The target is an AlpA family transcriptional regulator from Victivallis, and the sequence used may represent a single domain of it.

Target sequence: MIQPKTLDTLIQLATPLVACGALEQSELDELKVAVRQSKEDEGPKFPRLVRIQEAADYLGVSKKAIHDYIKDGKLKRIKFGHRSARITADSIAQFLQDSQK

The site lay in the target's N-terminal region, on helices and their adjoining loops. It combined a hydrophobic surface (Ile2, Leu7, Leu10, Leu13, Leu17, Leu23, Leu31) with charged residues such as Lys5, Glu27 and Asp41. The binder was a 90-residue helical minibinder.

Starting design: MDKREKKEFKVLIAAFRILARALRKMRDMKRLRRWVKKKLKKILRRLMKEDPESFEELRKFLKEIHEEQEGEEGFDDVLEVIDQVEKEAS

All structures and effects described here were computed by comparing predicted complexes, and none was measured. Each mutant was made from the best design up to that point, called the parent sequence, and judged against it. Mutated residues always belong to the binder.

## Mutant 1

Lys7 to Arg with Leu12 to Ala likely disfavored complex formation. In the parent sequence, Lys7 on helix 1 formed a salt bridge with target Asp41, and Leu12 rested against target Ile2 and Leu7. The mutant could not be placed reliably on the target. Arginine keeps the charge while alanine removes hydrophobic bulk, making position 12 the more plausible cause. The parent sequence was kept.

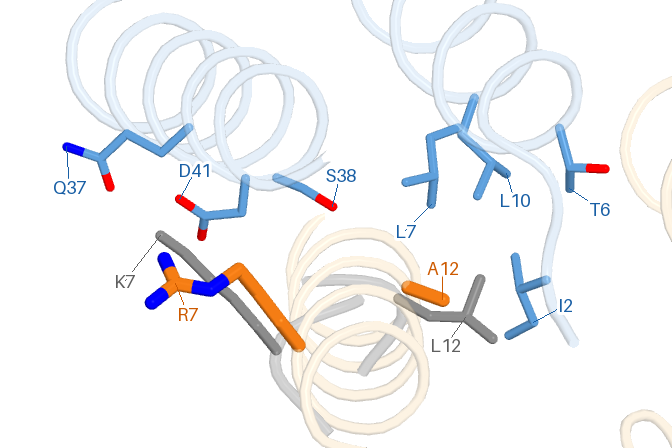
Lys7 to Arg and Leu12 to Ala near target Ile2, Leu7 and Asp41, with old side chains gray, new ones orange and target residues blue. Here and below, any dashes link polar atoms that lie close in one sampled model; the description keeps to bonds found in a majority of the models.

## Mutant 2

Ile18 to Gly with Lys25 to Asn reduced predicted target engagement. On helix 1, Ile18 had covered target Leu23 and Glu27, and Lys25 had touched target Ala22. No dependable complex emerged, possibly because glycine both removes a packing side chain and loosens a helix.

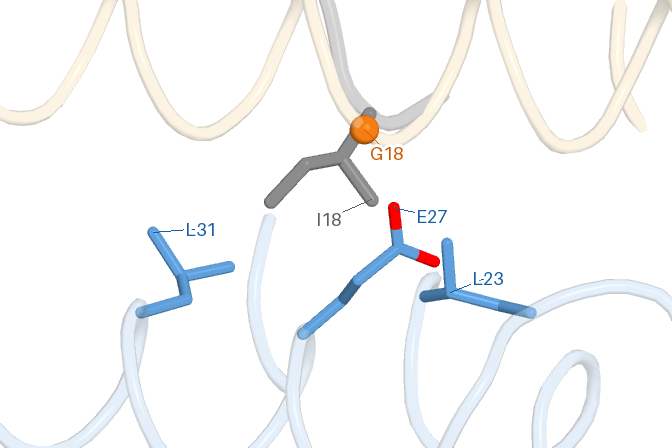
Ile18 to Gly beside target Leu23, Glu27 and Leu31.

## Mutant 3

The short version for Arg4 to Ile, Ile43 to His and Arg46 to Asp: likely worse binding. Arg4 had only grazed the target. On helix 2, Ile43 had met target Thr9 and Leu10, and Arg46 had sat near the like-charged target Lys5. Aspartate should remove that repulsion, yet the binding mode became uncertain. Polar histidine may have suited the leucine surface poorly.

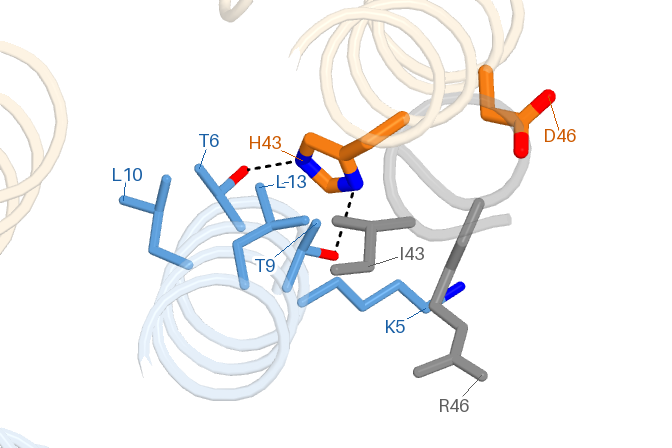
Ile43 to His and Arg46 to Asp near target Lys5, Thr9 and Leu10.

## Mutant 4

The variant with Leu19 to Phe, Ala22 to Leu and Met29 to Asp showed poorer predicted binding. Leu19 had lain against target Leu13 and Ala14, binder Ala22 had faced the target's own Ala22, and Met29, in a loop, had brushed target Cys20. The model found no convincing arrangement, perhaps because larger side chains at 19 and 22 crowded the interface.

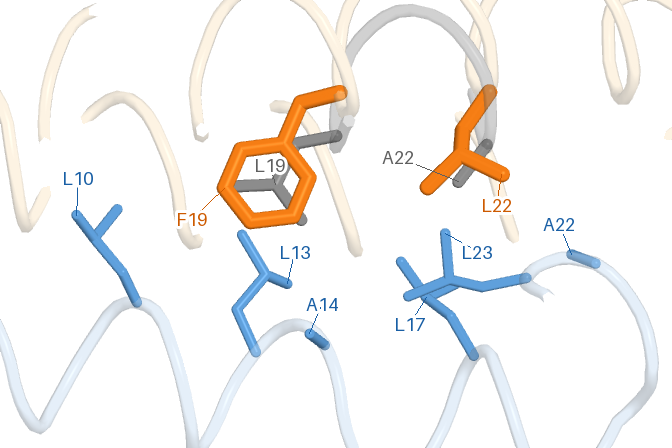
Leu19 to Phe and Ala22 to Leu among target Leu13, Ala14, Ala22 and Leu23.

## Mutant 5

Lys7 to Leu, Leu12 to Ile and Arg46 to Asp together likely hindered complex formation, and the binder's position was left unresolved. Leucine cannot replace the salt bridge from Lys7 to target Asp41, and β-branched isoleucine may fit target Ile2 and Leu7 less well than Leu12 did. Reversing the charge near target Lys5 again did not rescue the combination.

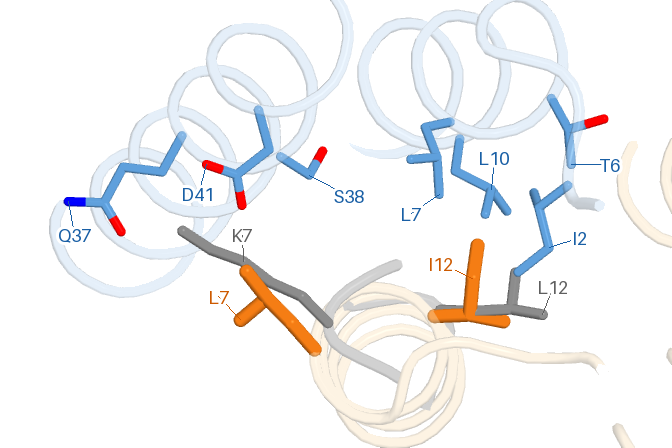
Leu12 to Ile and Lys7 to Leu near target Ile2, Leu7 and Asp41, with the mutant laid onto the parent's pose.

## Mutant 6

With Glu5 to Asp, Arg21 to Tyr and Met29 to Phe, predicted engagement fell below that of the parent sequence. Glu5 and Met29 had been marginal to the interface, whereas Arg21 on helix 1 had formed a salt bridge with target Glu27. Losing that charge pair may explain why no reliable complex was obtained.

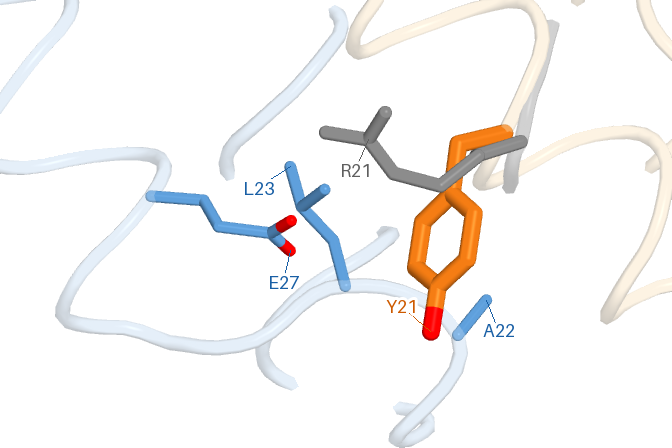
Arg21 to Tyr beside target Ala22, Leu23 and Glu27.

## Mutant 7

In brief, Lys7 to Arg, Leu19 to Thr and Glu50 to Tyr meant likely worse binding. The prediction settled on no clear orientation. Arginine could still pair with target Asp41, but small, polar threonine would cover target Leu13 less well than Leu19 had. Tyrosine also added a bulky ring where Glu50, at the end of helix 2, had touched target Gln3. The starting design remained the parent sequence.

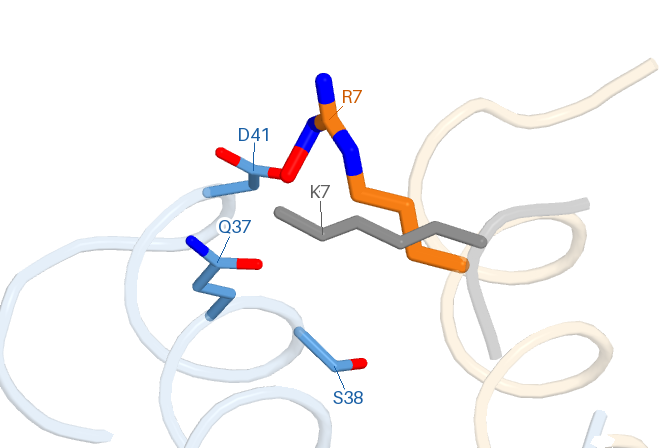
Lys7 to Arg near target Gln37, Ser38 and Asp41.

## Mutant 8

The variant with Glu8 to Gln, Val11 to Ala and Ile18 to Leu showed better predicted binding. Glu8 had sat close to target Glu42, a like charge. Neutral Gln8 hydrogen-bonded to that residue instead and packed against target Ile2 and Ser38. Ala11 kept valine's contacts with target Leu7, Ala34 and Val35, while Leu18 added target Leu31 to Leu23 and Glu27. Binder Val36 also reached target Leu17.

Relief of repulsion and a closer fit along helix 1 were both plausible explanations, though no mutation was tested alone. This mutant became the parent sequence.

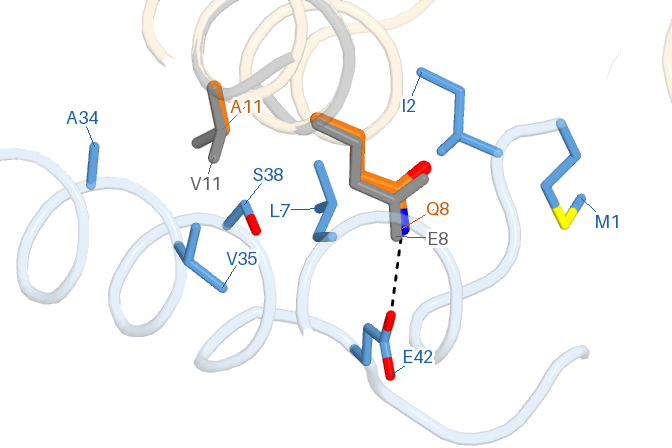
Val11 to Ala and Glu8 to Gln near target Ile2, Leu7, Val35 and Glu42, with the old binder laid onto the new pose.

## Mutant 9

Ala22 to Val with Lys25 to Asp likely disfavored complex formation strongly. Binder Ala22 had nestled against target Ala22 and Leu23, with Lys25 also touching that alanine. The mutant had no trustworthy docked position. Valine may have been too wide here, and aspartate brought negative charge toward an acidic stretch of the target.

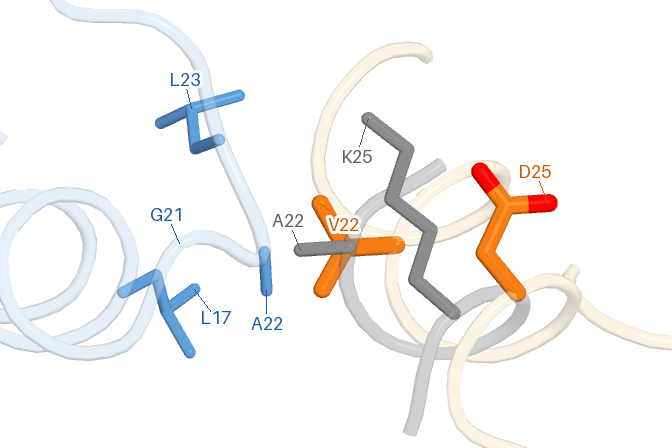
Ala22 to Val and Lys25 to Asp beside target Leu17, Gly21, Ala22 and Leu23.

## Mutant 10

Leu18 to Pro, Leu19 to Ala and Asp51 to Leu sharply reduced predicted engagement. The two leucines had covered target Leu23, Leu31 and Leu13, and Asp51, in the loop after helix 2, had hydrogen-bonded to the backbone of target Met1 and Ile2. No well-defined complex remained. Proline probably distorted helix 1 just where alanine stripped away hydrophobic surface.

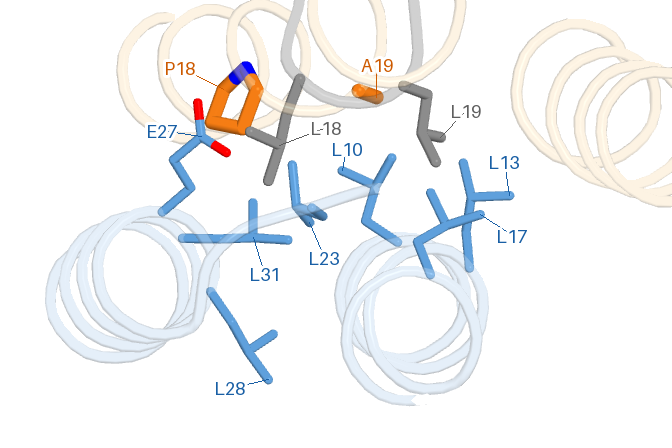
Leu18 to Pro and Leu19 to Ala facing target Leu13, Leu23, Glu27 and Leu31.

## Mutant 11

The short version for Arg4 to Glu, Leu19 to Ile and Ala22 to Met: likely much worse binding. Arg4, at the start of helix 1, had lain against target Asp41 and Glu42, which would be expected to repel glutamate. The other mutations altered the shapes meeting target Leu13 and Ala22. Any of these could have cost the binder its defined placement.

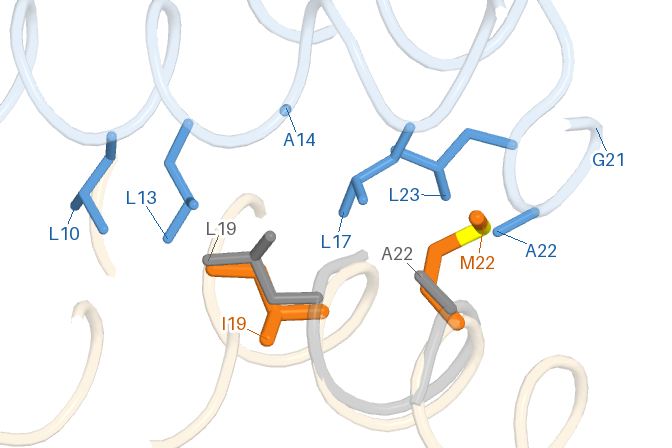
Ala22 to Met and Leu19 to Ile near target Leu13, Ala14, Ala22 and Leu23, with the mutant laid onto the parent's pose.

## Mutant 12

The variant with Leu18 to Met, Lys25 to Leu and Arg46 to Trp showed far poorer predicted binding, and its docking was ambiguous. Methionine is a mild change against target Leu23 and Leu31. Leucine removed a positive charge beside target Ala22, and tryptophan added bulk next to target Lys5. The earlier contacts did not single out a cause.

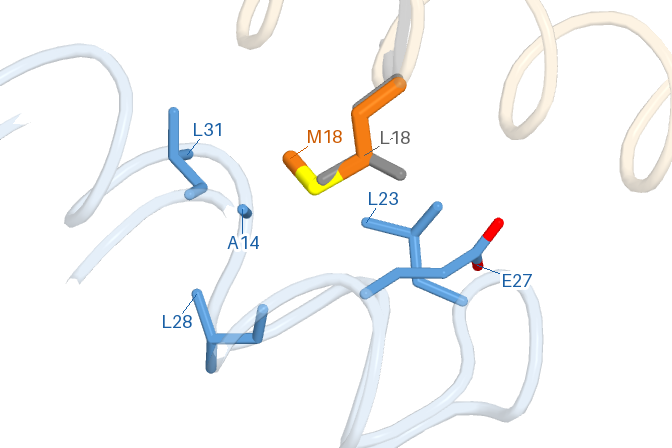
Leu18 to Met among target Leu23, Glu27, Leu28 and Leu31.

## Mutant 13

Arg21 to Pro with Lys39 to Leu likely weighed heavily against complex formation. Lys39 on helix 2 had leaned on target Leu13, a contact leucine could in principle keep. Proline, however, abolished the salt bridge to target Glu27 and probably disrupted helix 1, which may explain why the model could not position the binder.

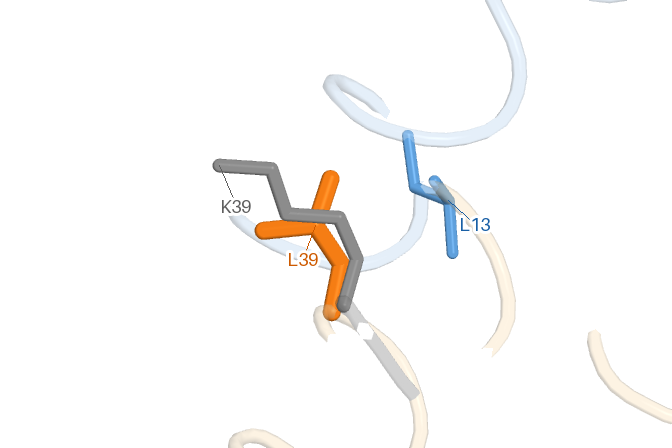
Lys39 to Leu next to target Leu13.

## Mutant 14

Gln8 to Met, Ala14 to Leu and Ala22 to His left predicted engagement far below that of the parent sequence, with no credible complex. Methionine could not reproduce the hydrogen bond from Gln8 to target Glu42, and histidine may have crowded target Ala22 and Leu23. Ala14, on helix 1, had only skimmed target Leu31.

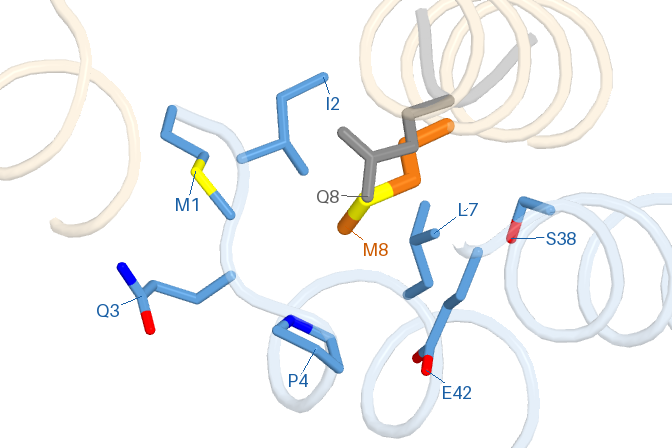
Gln8 to Met near target Ile2, Leu7, Ser38 and Glu42.

## Mutant 15

In short, Ala14 to Leu with Asp51 to Ala gave likely better binding. Leu14 reached across to pack against target Glu30 and Leu31, apparently filling space that alanine had left open. Its presence here suggested that the other mutations had been the problem in mutant 14. Ala51 gave up aspartate's hydrogen bonds to the target backbone but lay against target Met1 and Ile2, both nonpolar.

Elsewhere, binder Gln8 met target Leu7, Leu47 met target Ile2, and Arg46 hydrogen-bonded to target Thr9. Binder Phe9, Leu18 and Val36 lost touch with target Ile2, Leu31 and Leu17, respectively. Both mutations were carried forward, their separate contributions unknown.

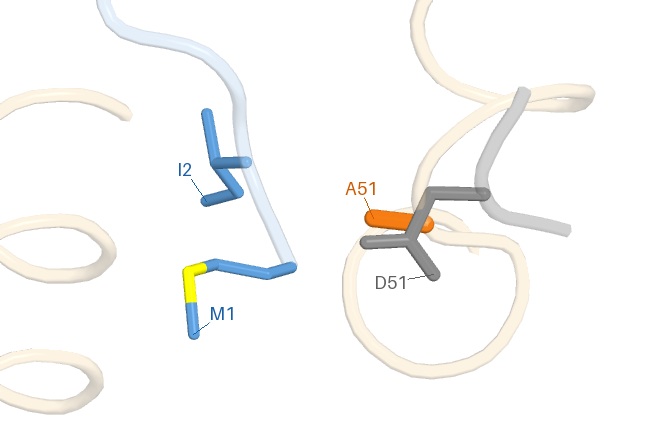
Asp51 to Ala beside target Met1 and Ile2.

## Mutant 16

The variant with Lys7 to Arg, Lys25 to Arg and Met48 to Leu showed improved predicted binding. Arg7 kept the salt bridge with target Asp41 and added a hydrogen bond to the backbone of target Gln37. Where Lys25 had only packed against target Ala22, Arg25 also hydrogen-bonded to its backbone and formed a salt bridge with target Glu27. Position 48 on helix 2 made no lasting contact before or after, and binder Leu19 drew away from target Ala14.

Arginine's broad guanidinium group can engage a carboxylate and a backbone carbonyl together, which probably helped at both ends of helix 1. The result also suggested that Arg7 had not been the fault in mutants 1 and 7. This became the parent sequence.

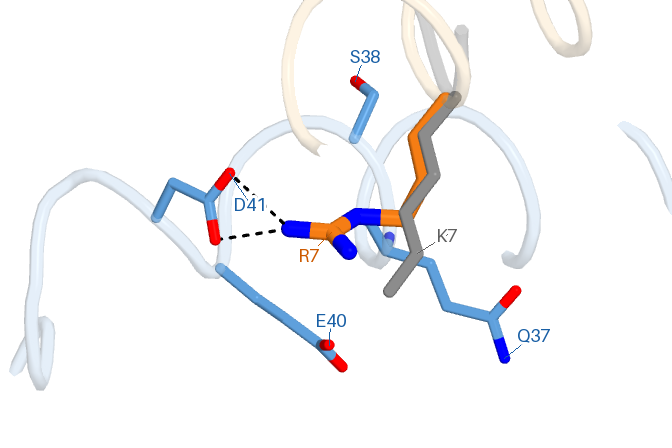
Lys7 to Arg near target Gln37, Ser38, Glu40 and Asp41.

## Mutant 17

Arg4 to Gln with Glu50 to Asp likely left complex formation about unchanged. Gln4 traded packing against target Met1 and Asp41 for a hydrogen bond to Asp41. Asp50 still touched target Gln3, but lost glutamate's hydrogen bond to target Thr6 while its backbone bonded to that of target Met1. Binder Leu40 reached target Leu13, and Arg46 lost its bond to target Thr9. These exchanges seemed to cancel, and the parent sequence was kept.

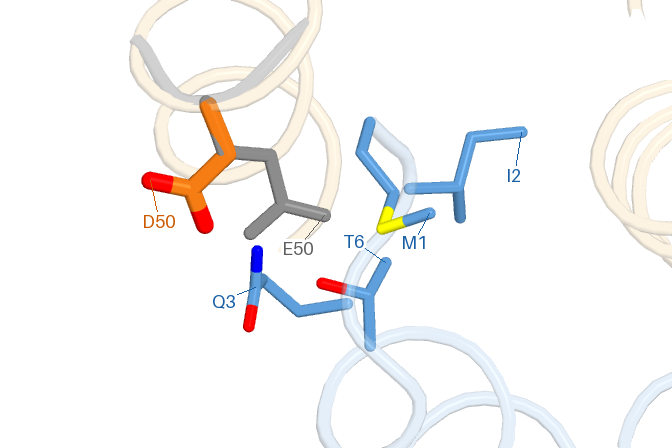
Glu50 to Asp near target Met1, Ile2, Gln3 and Thr6.

## Mutant 18

Leu12 to Ala, Leu18 to Asp and Ala22 to Leu greatly reduced predicted engagement, leaving the binder without a settled position. Alanine withdrew packing from target Ile2 and Leu7, aspartate put a like charge where Leu18 had touched target Glu27, and leucine added bulk against target Ala22 and Leu23. Each could have contributed.

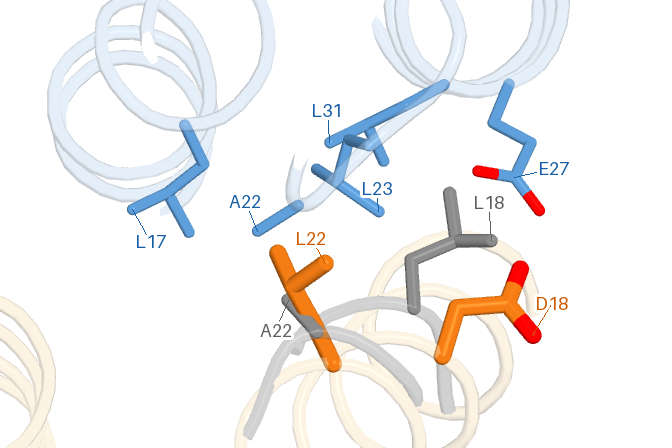
Ala22 to Leu and Leu18 to Asp near target Ala22, Leu23 and Glu27, with the mutant laid onto the parent's pose.

## Mutant 19

The short version for Arg4 to Leu, Leu47 to Met and Ala51 to Phe: likely worse binding. Leu4 gave up arginine's contacts with target Met1 and Asp41 and only grazed target Ser38 and Glu40. Met47 lost leucine's hold on target Ile2, and Phe51 met target Met1 and Gln3 rather than Met1 and Ile2.

Binder Gln8 lost a hydrogen bond to the backbone of target Ile2 and its contact with target Leu7, and Glu50 left target Gln3. Binder Phe9 and Leu18 regained target Ile2 and Leu31, and Ser54 bonded to the backbone of target Met1, but these gains apparently did not offset the disturbed fit around the target's N-terminus.

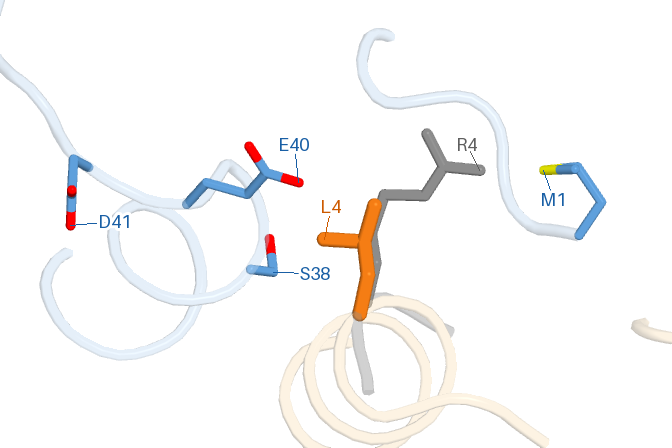
Arg4 to Leu near target Met1, Ser38, Glu40 and Asp41.

## Final design

Mutant 16 was the best overall, with a confidently modelled interface and far better predicted binding than the starting design. It carried Lys7 to Arg, Glu8 to Gln, Val11 to Ala, Ala14 to Leu, Ile18 to Leu, Lys25 to Arg, Met48 to Leu and Asp51 to Ala.

Final sequence: MDKREKRQFKALILAFRLLARALRRMRDMKRLRRWVKKKLKKILRRLLKEAPESFEELRKFLKEIHEEQEGEEGFDDVLEVIDQVEKEAS

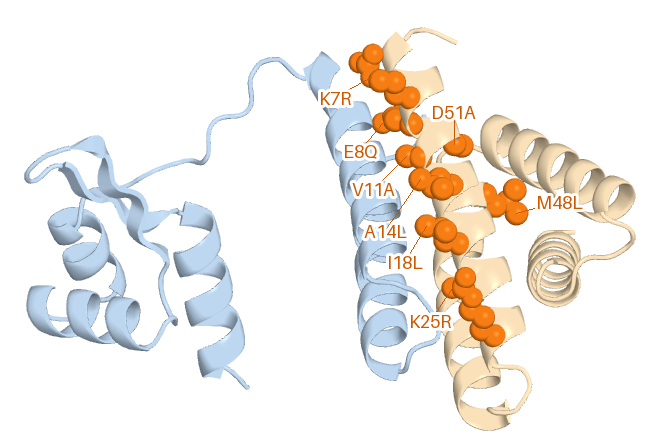
The whole final complex, with the target pale blue, the binder pale orange and side chains that differ from the start as orange spheres.

## What the target wants

Mutations were always tested in groups, so preferences at single positions are inferences. The predictions favored a hydrophobic face on binder helix 1, with Leu12, Leu14, Phe16 and Leu19 covering target Ile2, Leu7, Leu10, Leu13 and Leu31, Leu18 against target Glu27, and small alanines at 11, 15 and 22. Binder Trp35, Ile43 and Leu47 on helix 2 extended that face, and Ala51 sat against the target's N-terminus.

Around this core, the predictions favored arginine at binder 7 for target Asp41, arginines at 21 and 25 for target Glu27, and neutral, hydrogen-bonding glutamine at 8. Binder positions 4 and 50 tolerated a pair of polar replacements.

The predictions argued against proline or glycine within helix 1, acidic residues facing the target's carboxylates, anything larger than alanine at binder 22, and shrinking or reshaping binder Leu12 and Leu19.